# Fitting a minibinder to a Bartonella sugar phosphatase

This site poses a mixed chemical problem: a binder has to cover exposed isoleucines and tyrosines, satisfy backbone hydrogen-bonding groups, and accommodate the charged side chains around them. The target was D-glycero-alpha-D-manno-heptose-1,7-bisphosphate 7-phosphatase from Bartonella.

Target sequence: MNKALFLDRDGVINEDHGYTHRIEDFVFRKGIIELCKAAEDAGYLIIVITNQAGIGRGYYTEEDFHLLTKWMIKQFYENGVIITGVEYCPYHPIHGIGKYKRENFRRKPQPGMILDACKKYDIQAQASIMIGDSPNDIIAAKRAGVNNCCLLLKDKLDCNEYPKGTNVFDYNKLFLVKDYLTKLFNSNKNI

Starting minibinder, 63 residues: MSVLLYAMDDVENSEGISEKMLELLAKHFKKLTSAFSKQEDPEEQEAYRKFKELMEAYEKSKR

Modelled complex:
């Protein structure tokens, strides 16, 4: 069975400007590609797990999302990283329009996207890692059985908003997550 | 969607898969083969078949 680094997109891969769907608005967070390369070199599959309710709200289309995603994947491999797959959820139970207005088990904090990726790519969730910038990312990962969850916090939110056992990092210091993961990878392959 | 589906779309709409991407796919071949071999979706299965063909061709072209 494989192991994965699960990543939220908005706020983890790119700066979160709300409903990012155009290439010109997509700004890579400093250090994310290097972090992914370290994980990939350590044997992790790289999997993106993203709520995309802007589609359900009618702000952009699934085609828009796929064009941006194809461009994003190209930026990763041009810089030495293969993203194995992308899971997204366009539904919203309240704000969705038409066919997109529904409860959907894939929408974080539900674990459906992560569970689907585990089935698709033969991933052991317990050996996998999640990085998110919202408690909902961590809740989804924990519900799917992911043991190592990293949360990027921007400000002093209530510390009780996220699951116990979460590794918490300053949002503006993504390099600390890479440092933590590098130590973890070194522990696992030697001694 | 797997990276294979995105890559095959590029092949259909462009001059082919980049040398950089081929190199990376080959570097991670065992891990990616393990990840893609159990796909149930027909489009993913076809993309996986094409991936295997590409890797065989790439290996033959190496010096």
């Amino acid at each position: 069975m494989n192991k994965a680094l699960f990543l939220d997109r908005d706020g983890v891969i790119n700066e979160d400007h709300g409903y990012t769907h155009r290439i010109e608005d997509f700004v890579f967070r400093k250090g994310i590609i290097e972090l992914c390369k370290a994980a990939e070199d350590a044997g992790y599959l790289i999997i993106v797990i993203t709520n995309q309710a802007g589609i359900g709200r009618g702000y952009y289309t699934e085609e828009d999302f796929h064009l941006l995603t194809k461009w994003m994947i190209k930026q990763f491999y041009e810089n030495g990283v293969i993203i194995t797959g992308v899971e997204y959820c366009p539904y919203h139970p309240i704000h969705g329009i038409g066919k997109y207005k529904r409860e959907n088990f894939r929408r974080k904090p539900q674990p459906g996207m992560i569970l689907d990726a585990c089935k698709k790519y033969d991933i052991q969730a317990q050996a996998s890692i999640m990085i998110g910038d919202s408690p909902n990312d961590i809740i989804a990962a924990k519900r799917a059985g992911v043991n190592n969850c990293c949360l990027l916090l921007k400000d002093k939110l209530d510390c009780n908003e996220y699951p116990k056992g979460t590794n918490v990092f300053d949002y503006n210091k993504l390099f600390l997550v890479k440092d933590y993961l590098t130590k973890l990878f070194n522990s696992n392959k030697n001694i | 969607m797997s990276v294979l589906l995105y890559a095959m779309d590029d092949v259909e709409n462009s001059e082919g898969i980049s040398e950089k991407m081929l190199e990376l796919l080959a570097k991670h071949f065992k891990k990616l083969t393990s990840a893609f071999s159990k796909q149930e979706d027909p489009e993913e299965q076809e993309a996986y078949r094409k991936f295997k063909e590409l890797m065989e061709a790439y290996e033959k072209s190496k010096r």

Every structure and binding effect described here was predicted by computation, not measured. Each mutant was built on and compared with the baseline, meaning the best design up to that point. Residues belong to the binder unless marked as the target's.

## E40V

The binder's E40, in a loop, formed a salt bridge with target K119. Replacing it with valine left predicted affinity about the same, and the baseline stayed. V40 made no lasting contact, suggesting that the bridge was worth little.

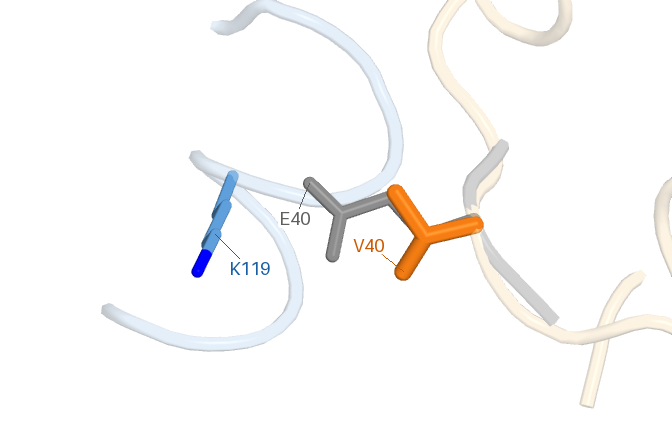
E40V beside target K119, with the old side chain gray, the new one orange and target residues blue. These views use one predicted model apiece and draw its polar contacts as dashes; the text counts only contacts that most of the models share.

## L25F

L25, in helix 2, only grazed target I82. Phenylalanine was predicted to strengthen binding, and L25F entered the baseline. The ring had no persistent target contact, although S18 now lay against target Y77. The benefit may have come indirectly, through packing within the binder.

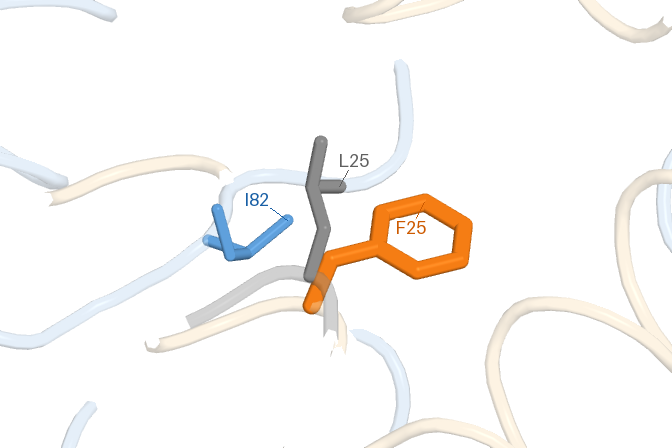
L25F with target I82.

## K20R and H28W

In helix 2, K20 brushed target Y77, E78 and G80, while H28 rested on target E40. Predicted affinity hardly moved, and neither mutation was kept. W28 reached target I82 and hydrogen-bonded to target T84, but salt bridges to target K70 and D41 disappeared, possibly cancelling the gain.

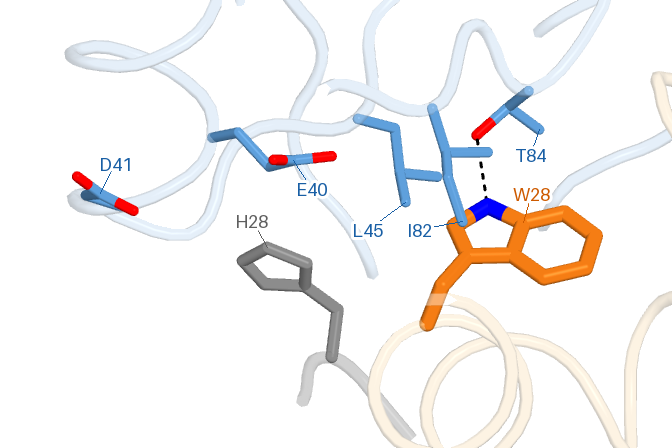
H28W among target E40, I82 and T84.

## Y6F and L24Y

Y6, in helix 1, hydrogen-bonded to target H66 and contacted target T69, K70 and I73. L24, in helix 2, covered target Y77, G80, V81 and I82. The pair was predicted to weaken binding greatly. F6, lacking the hydroxyl, lost target H66, and Y24 lost target Y77 and V81. Either could have been responsible.

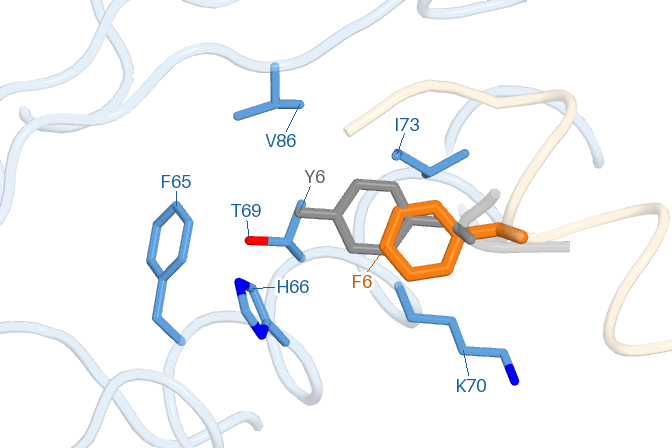
Y6F facing target H66, T69, K70 and I73.

## S2N

S2, in the N-terminal loop, leaned on target Y121. With asparagine there, predicted affinity fell. The new side chain kept that partner and contacts appeared elsewhere, so the interface offered no clear explanation.

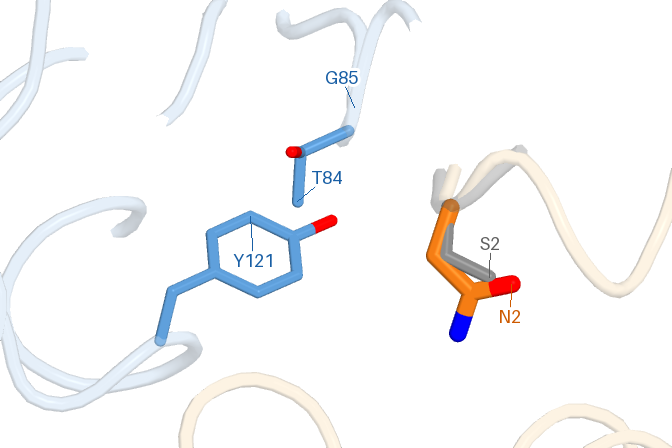
S2N near target T84, G85 and Y121.

## Q39V

Loop residue Q39 lightly touched target K120 and Y121. Valine made no appreciable difference to predicted binding and was not retained. It sat more snugly against both, but S2 came off target Y121, perhaps an even trade.

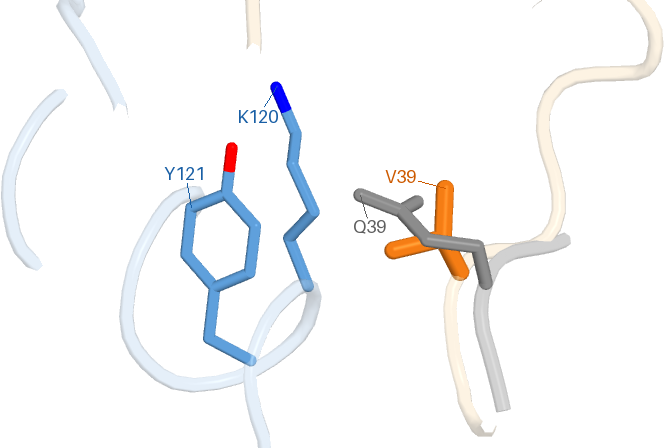
Q39V beside target K120 and Y121.

## L24N and H28R

L24 covered the patch around target Y77 and I82, and H28 met target E40. This mutant was inferior by the score. Of that patch, N24 held only target G80. R28 formed a salt bridge with target E40 but approached the positive target K37. Lost nonpolar packing and repulsion were both plausible costs.

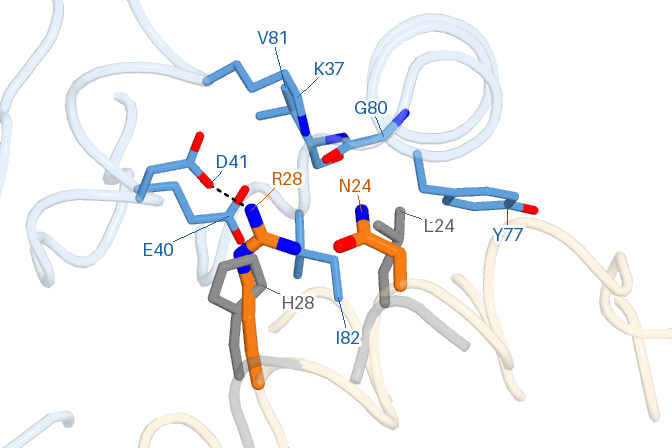
L24N and H28R with target K37, E40, Y77, G80 and I82.

## M1W and A35F

M1 shared a backbone hydrogen bond with target V86, and A35, in helix 2, nestled against target L45 and Y121. Enlarging both was predicted to impair binding. W1 added target H66 and F35 added target T84, but K27 and K31 lost polar links to target D41 and E40, respectively. The bulk may have displaced helix 2.

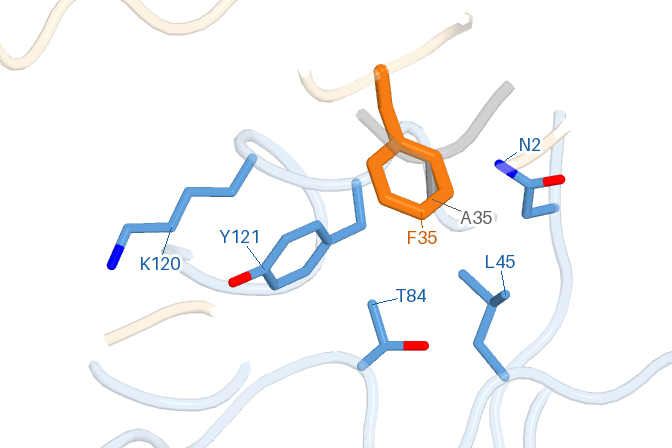
A35F among target L45, T84 and Y121.

## A35G and Q39G

A35 sat against target L45 and Y121, while Q39 skimmed target K120 and Y121. Predicted affinity decreased sharply with glycine at both. G35 lost the alanine's packing and G39 had no stable partner. Glycine's flexibility may also have loosened the helix and following loop.

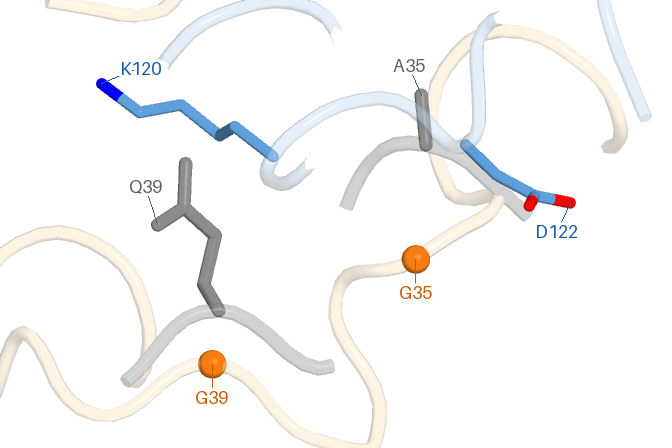
A35G and Q39G near target K120 and D122, with the old binder laid onto the new pose.

## L24V and K31P

L24 lay across target Y77, G80, V81 and I82. K31, also in helix 2, hydrogen-bonded to the backbone of target E40 and Y44 and ran along target G43 to L45. Predicted affinity was essentially unchanged, so the baseline stood. V24 kept all but target Y77, whereas P31 made only glancing contacts. The contacts did not explain this tolerance, especially as proline usually disrupts helices.

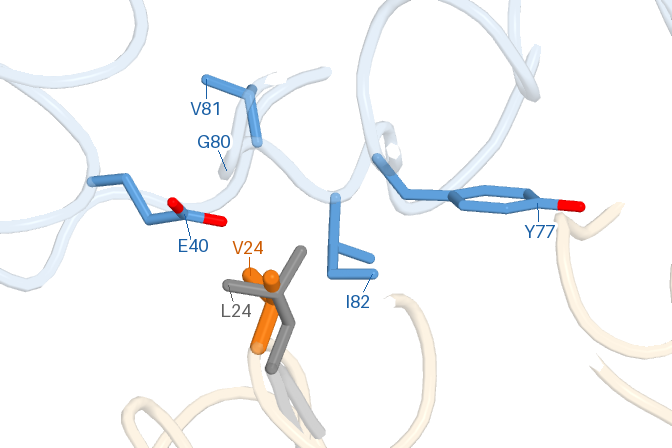
L24V with target Y77, G80, V81 and I82.

## S14G and Q39V

S14, in a loop, had no regular target partner, and Q39 just reached target K120 and Y121. Predicted affinity rose, and both mutations were carried forward. V39 settled on target Y121, V3 gained target I73 and I83, and G14 stayed off the interface. Since Q39V alone had been neutral, glycine probably contributed, perhaps by letting helix 1 reposition.

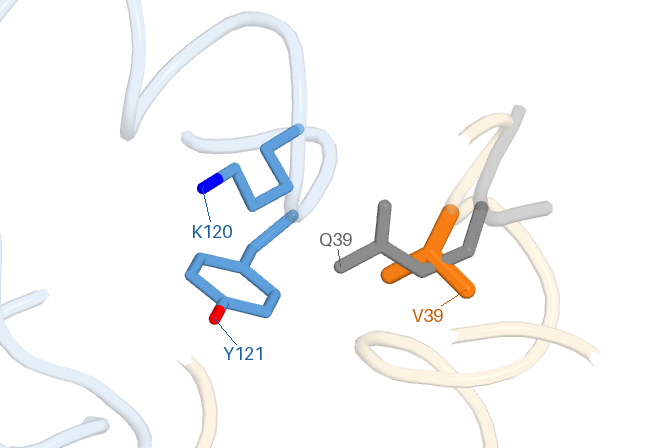
Q39V next to target K120 and Y121.

## Y6V and R63Q

Y6 engaged target H66, T69, K70 and I73, while the terminal R63 had no sustained contact. The mutant was level with the baseline by the score and was set aside. V6 touched target K70 and K74, and M1 spread onto target T69, K70 and I73, apparently compensating for the missing ring.

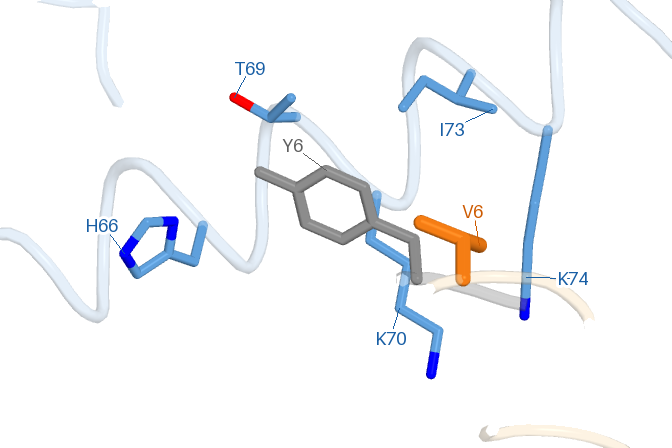
Y6V facing target H66, T69, K70, I73 and K74.

## S2N and M55I

S2 now grazed target T84, G85 and Y121, and M55, in helix 3, lacked a steady partner on the target. Together the mutations were predicted to weaken binding. The asparagine contacted target Y121, but V3 lost target I73 and I83. This echoed S2N alone, though M55I could have contributed.

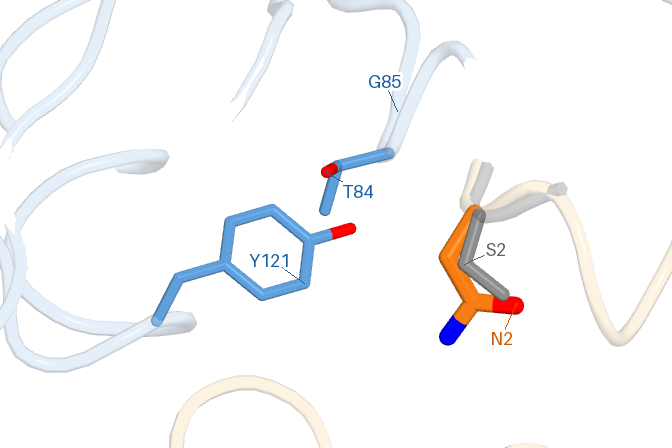
S2N with target T84, G85 and Y121.

## K20M and F25T

K20 rested against target E78, whereas F25 had no consistent target contact. Predicted affinity fell steeply. M20 kept target E78 and T25 brushed target I82, so the contacts explained little. Small, β-branched threonine may have supported helix 2 poorly, but the lysine's charge was removed too.

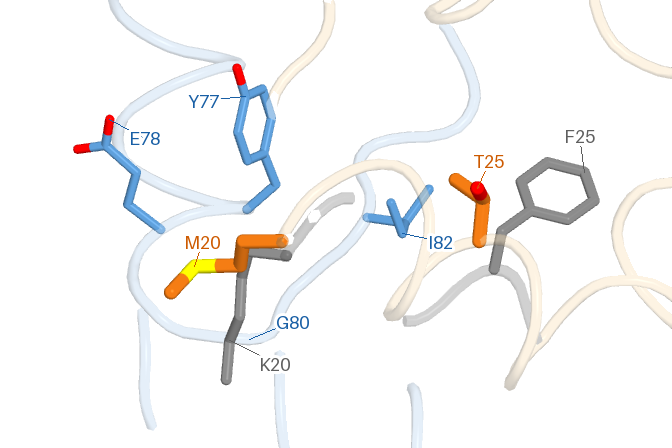
K20M and F25T near target Y77, E78 and I82.

## H28N

H28 lay against target E40. Asparagine was predicted to impair binding. N28 shifted to target I82, while V3 lost target I73 and I83. Tryptophan had also left target E40, in a pair with no net penalty, so the loss of a ring may have mattered more than that contact.

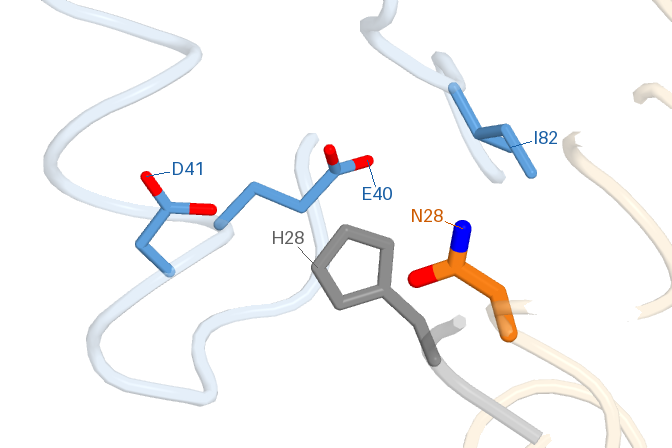
H28N among target E40, D41 and I82.

## S2N, Y6V and M21A

S2 skimmed target T84, G85 and Y121, Y6 spanned target H66 to I73, and M21, in helix 2, touched target Y77. The triple mutant was superior by the score and became the baseline. V6 contacted target K70 and I73, M1 extended over target T69, K70 and I73, and A21 retained target Y77. The asparagine made only faint contacts. Neither S2N nor Y6V had brought gains before, which pointed to M21A or the combination, but M21A was never tested alone.

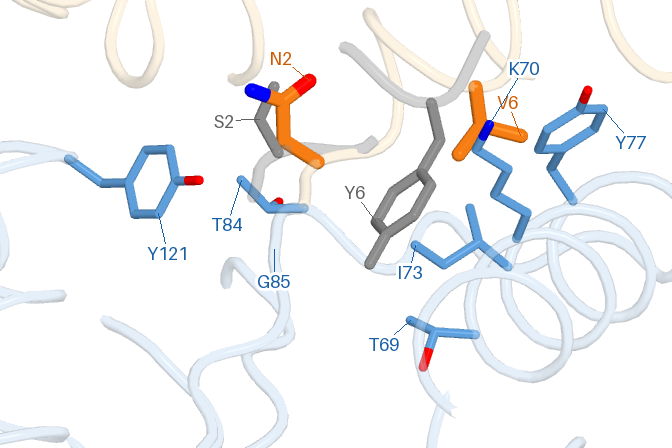
Y6V and S2N with target K70, I73, T84 and Y121.

## V6Y and L24I

V6 met target K70 and I73, and L24 still covered target Y77, G80, V81 and I82. With these two mutations, predicted affinity decreased. Y6 regained target T69, but M1 withdrew from target T69, K70 and I73, suggesting competition for one surface. I24 also lost target Y77 and V81, another possible cost.

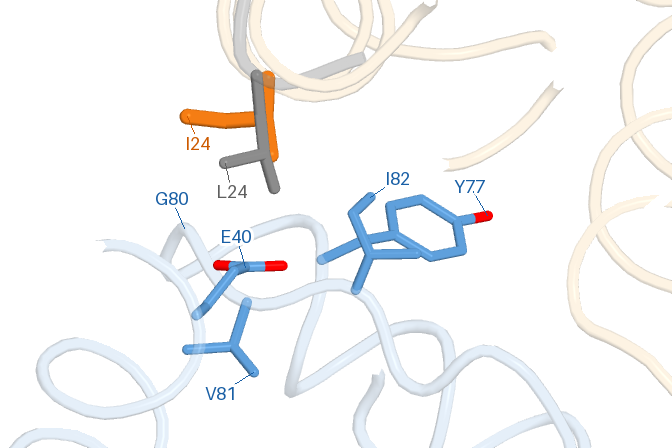
L24I beside target Y77, G80, V81 and I82.

## V6L and F25L

V6 contacted target K70 and I73, and by now F25 lay on target Y77 and I82. Leucine at both positions was predicted to weaken binding severely. L6 kept the same partners, but L25 scarcely reached target I82, and V3 lost target I73. Removing the ring was a likely cause, given the earlier L25F result, although V6L may have added to it.

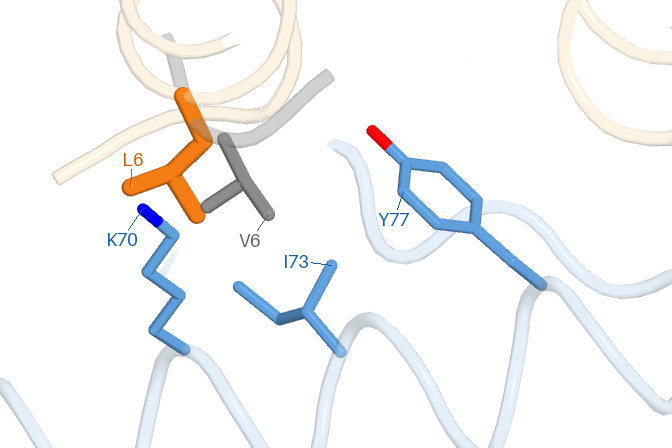
V6L near target K70, I73 and Y77.

## What this target wants from a binder

The best design carried S2N, Y6V, S14G, M21A, L25F and Q39V. It was far superior to the start by the score, with a confidently modelled interface.

Final sequence: MNVLLVAMDDVENGEGISEKALELFAKHFKKLTSAFSKVEDPEEQEAYRKFKELMEAYEKSKR

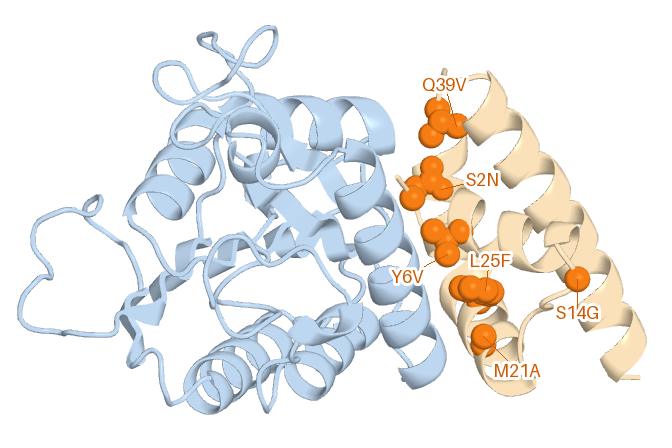
The final complex, with the target pale blue, the binder pale orange and the side chains that differ from the start as orange spheres.

The predictions favored nonpolar coverage of target I73, Y77 and I82. M1, V3 and V6 shared target I73, with M1 and V3 also making backbone hydrogen bonds to target V86 and T84. Leucine at 24 and phenylalanine at 25 covered target Y77 and I82, and F25 had the clearest individual support. Small side chains at 6 and 21 were favored in combination, as was a loop glycine at 14 alongside V39.

Around this core, A35 and F36 met target Y121, and position 28 appeared to prefer a ring. D10, K27, K38 and E44 formed salt bridges with target K74, D41, D122 and K120, respectively, although none was mutated to test its value.

The predictions argued against shrinking residue 25 or placing asparagine at 28. From paired mutations only, they also disfavored asparagine, tyrosine or isoleucine at 24, and glycine or phenylalanine at 35. Extra contacts alone did not reliably raise predicted affinity, so each side chain had to be judged together with its neighbors.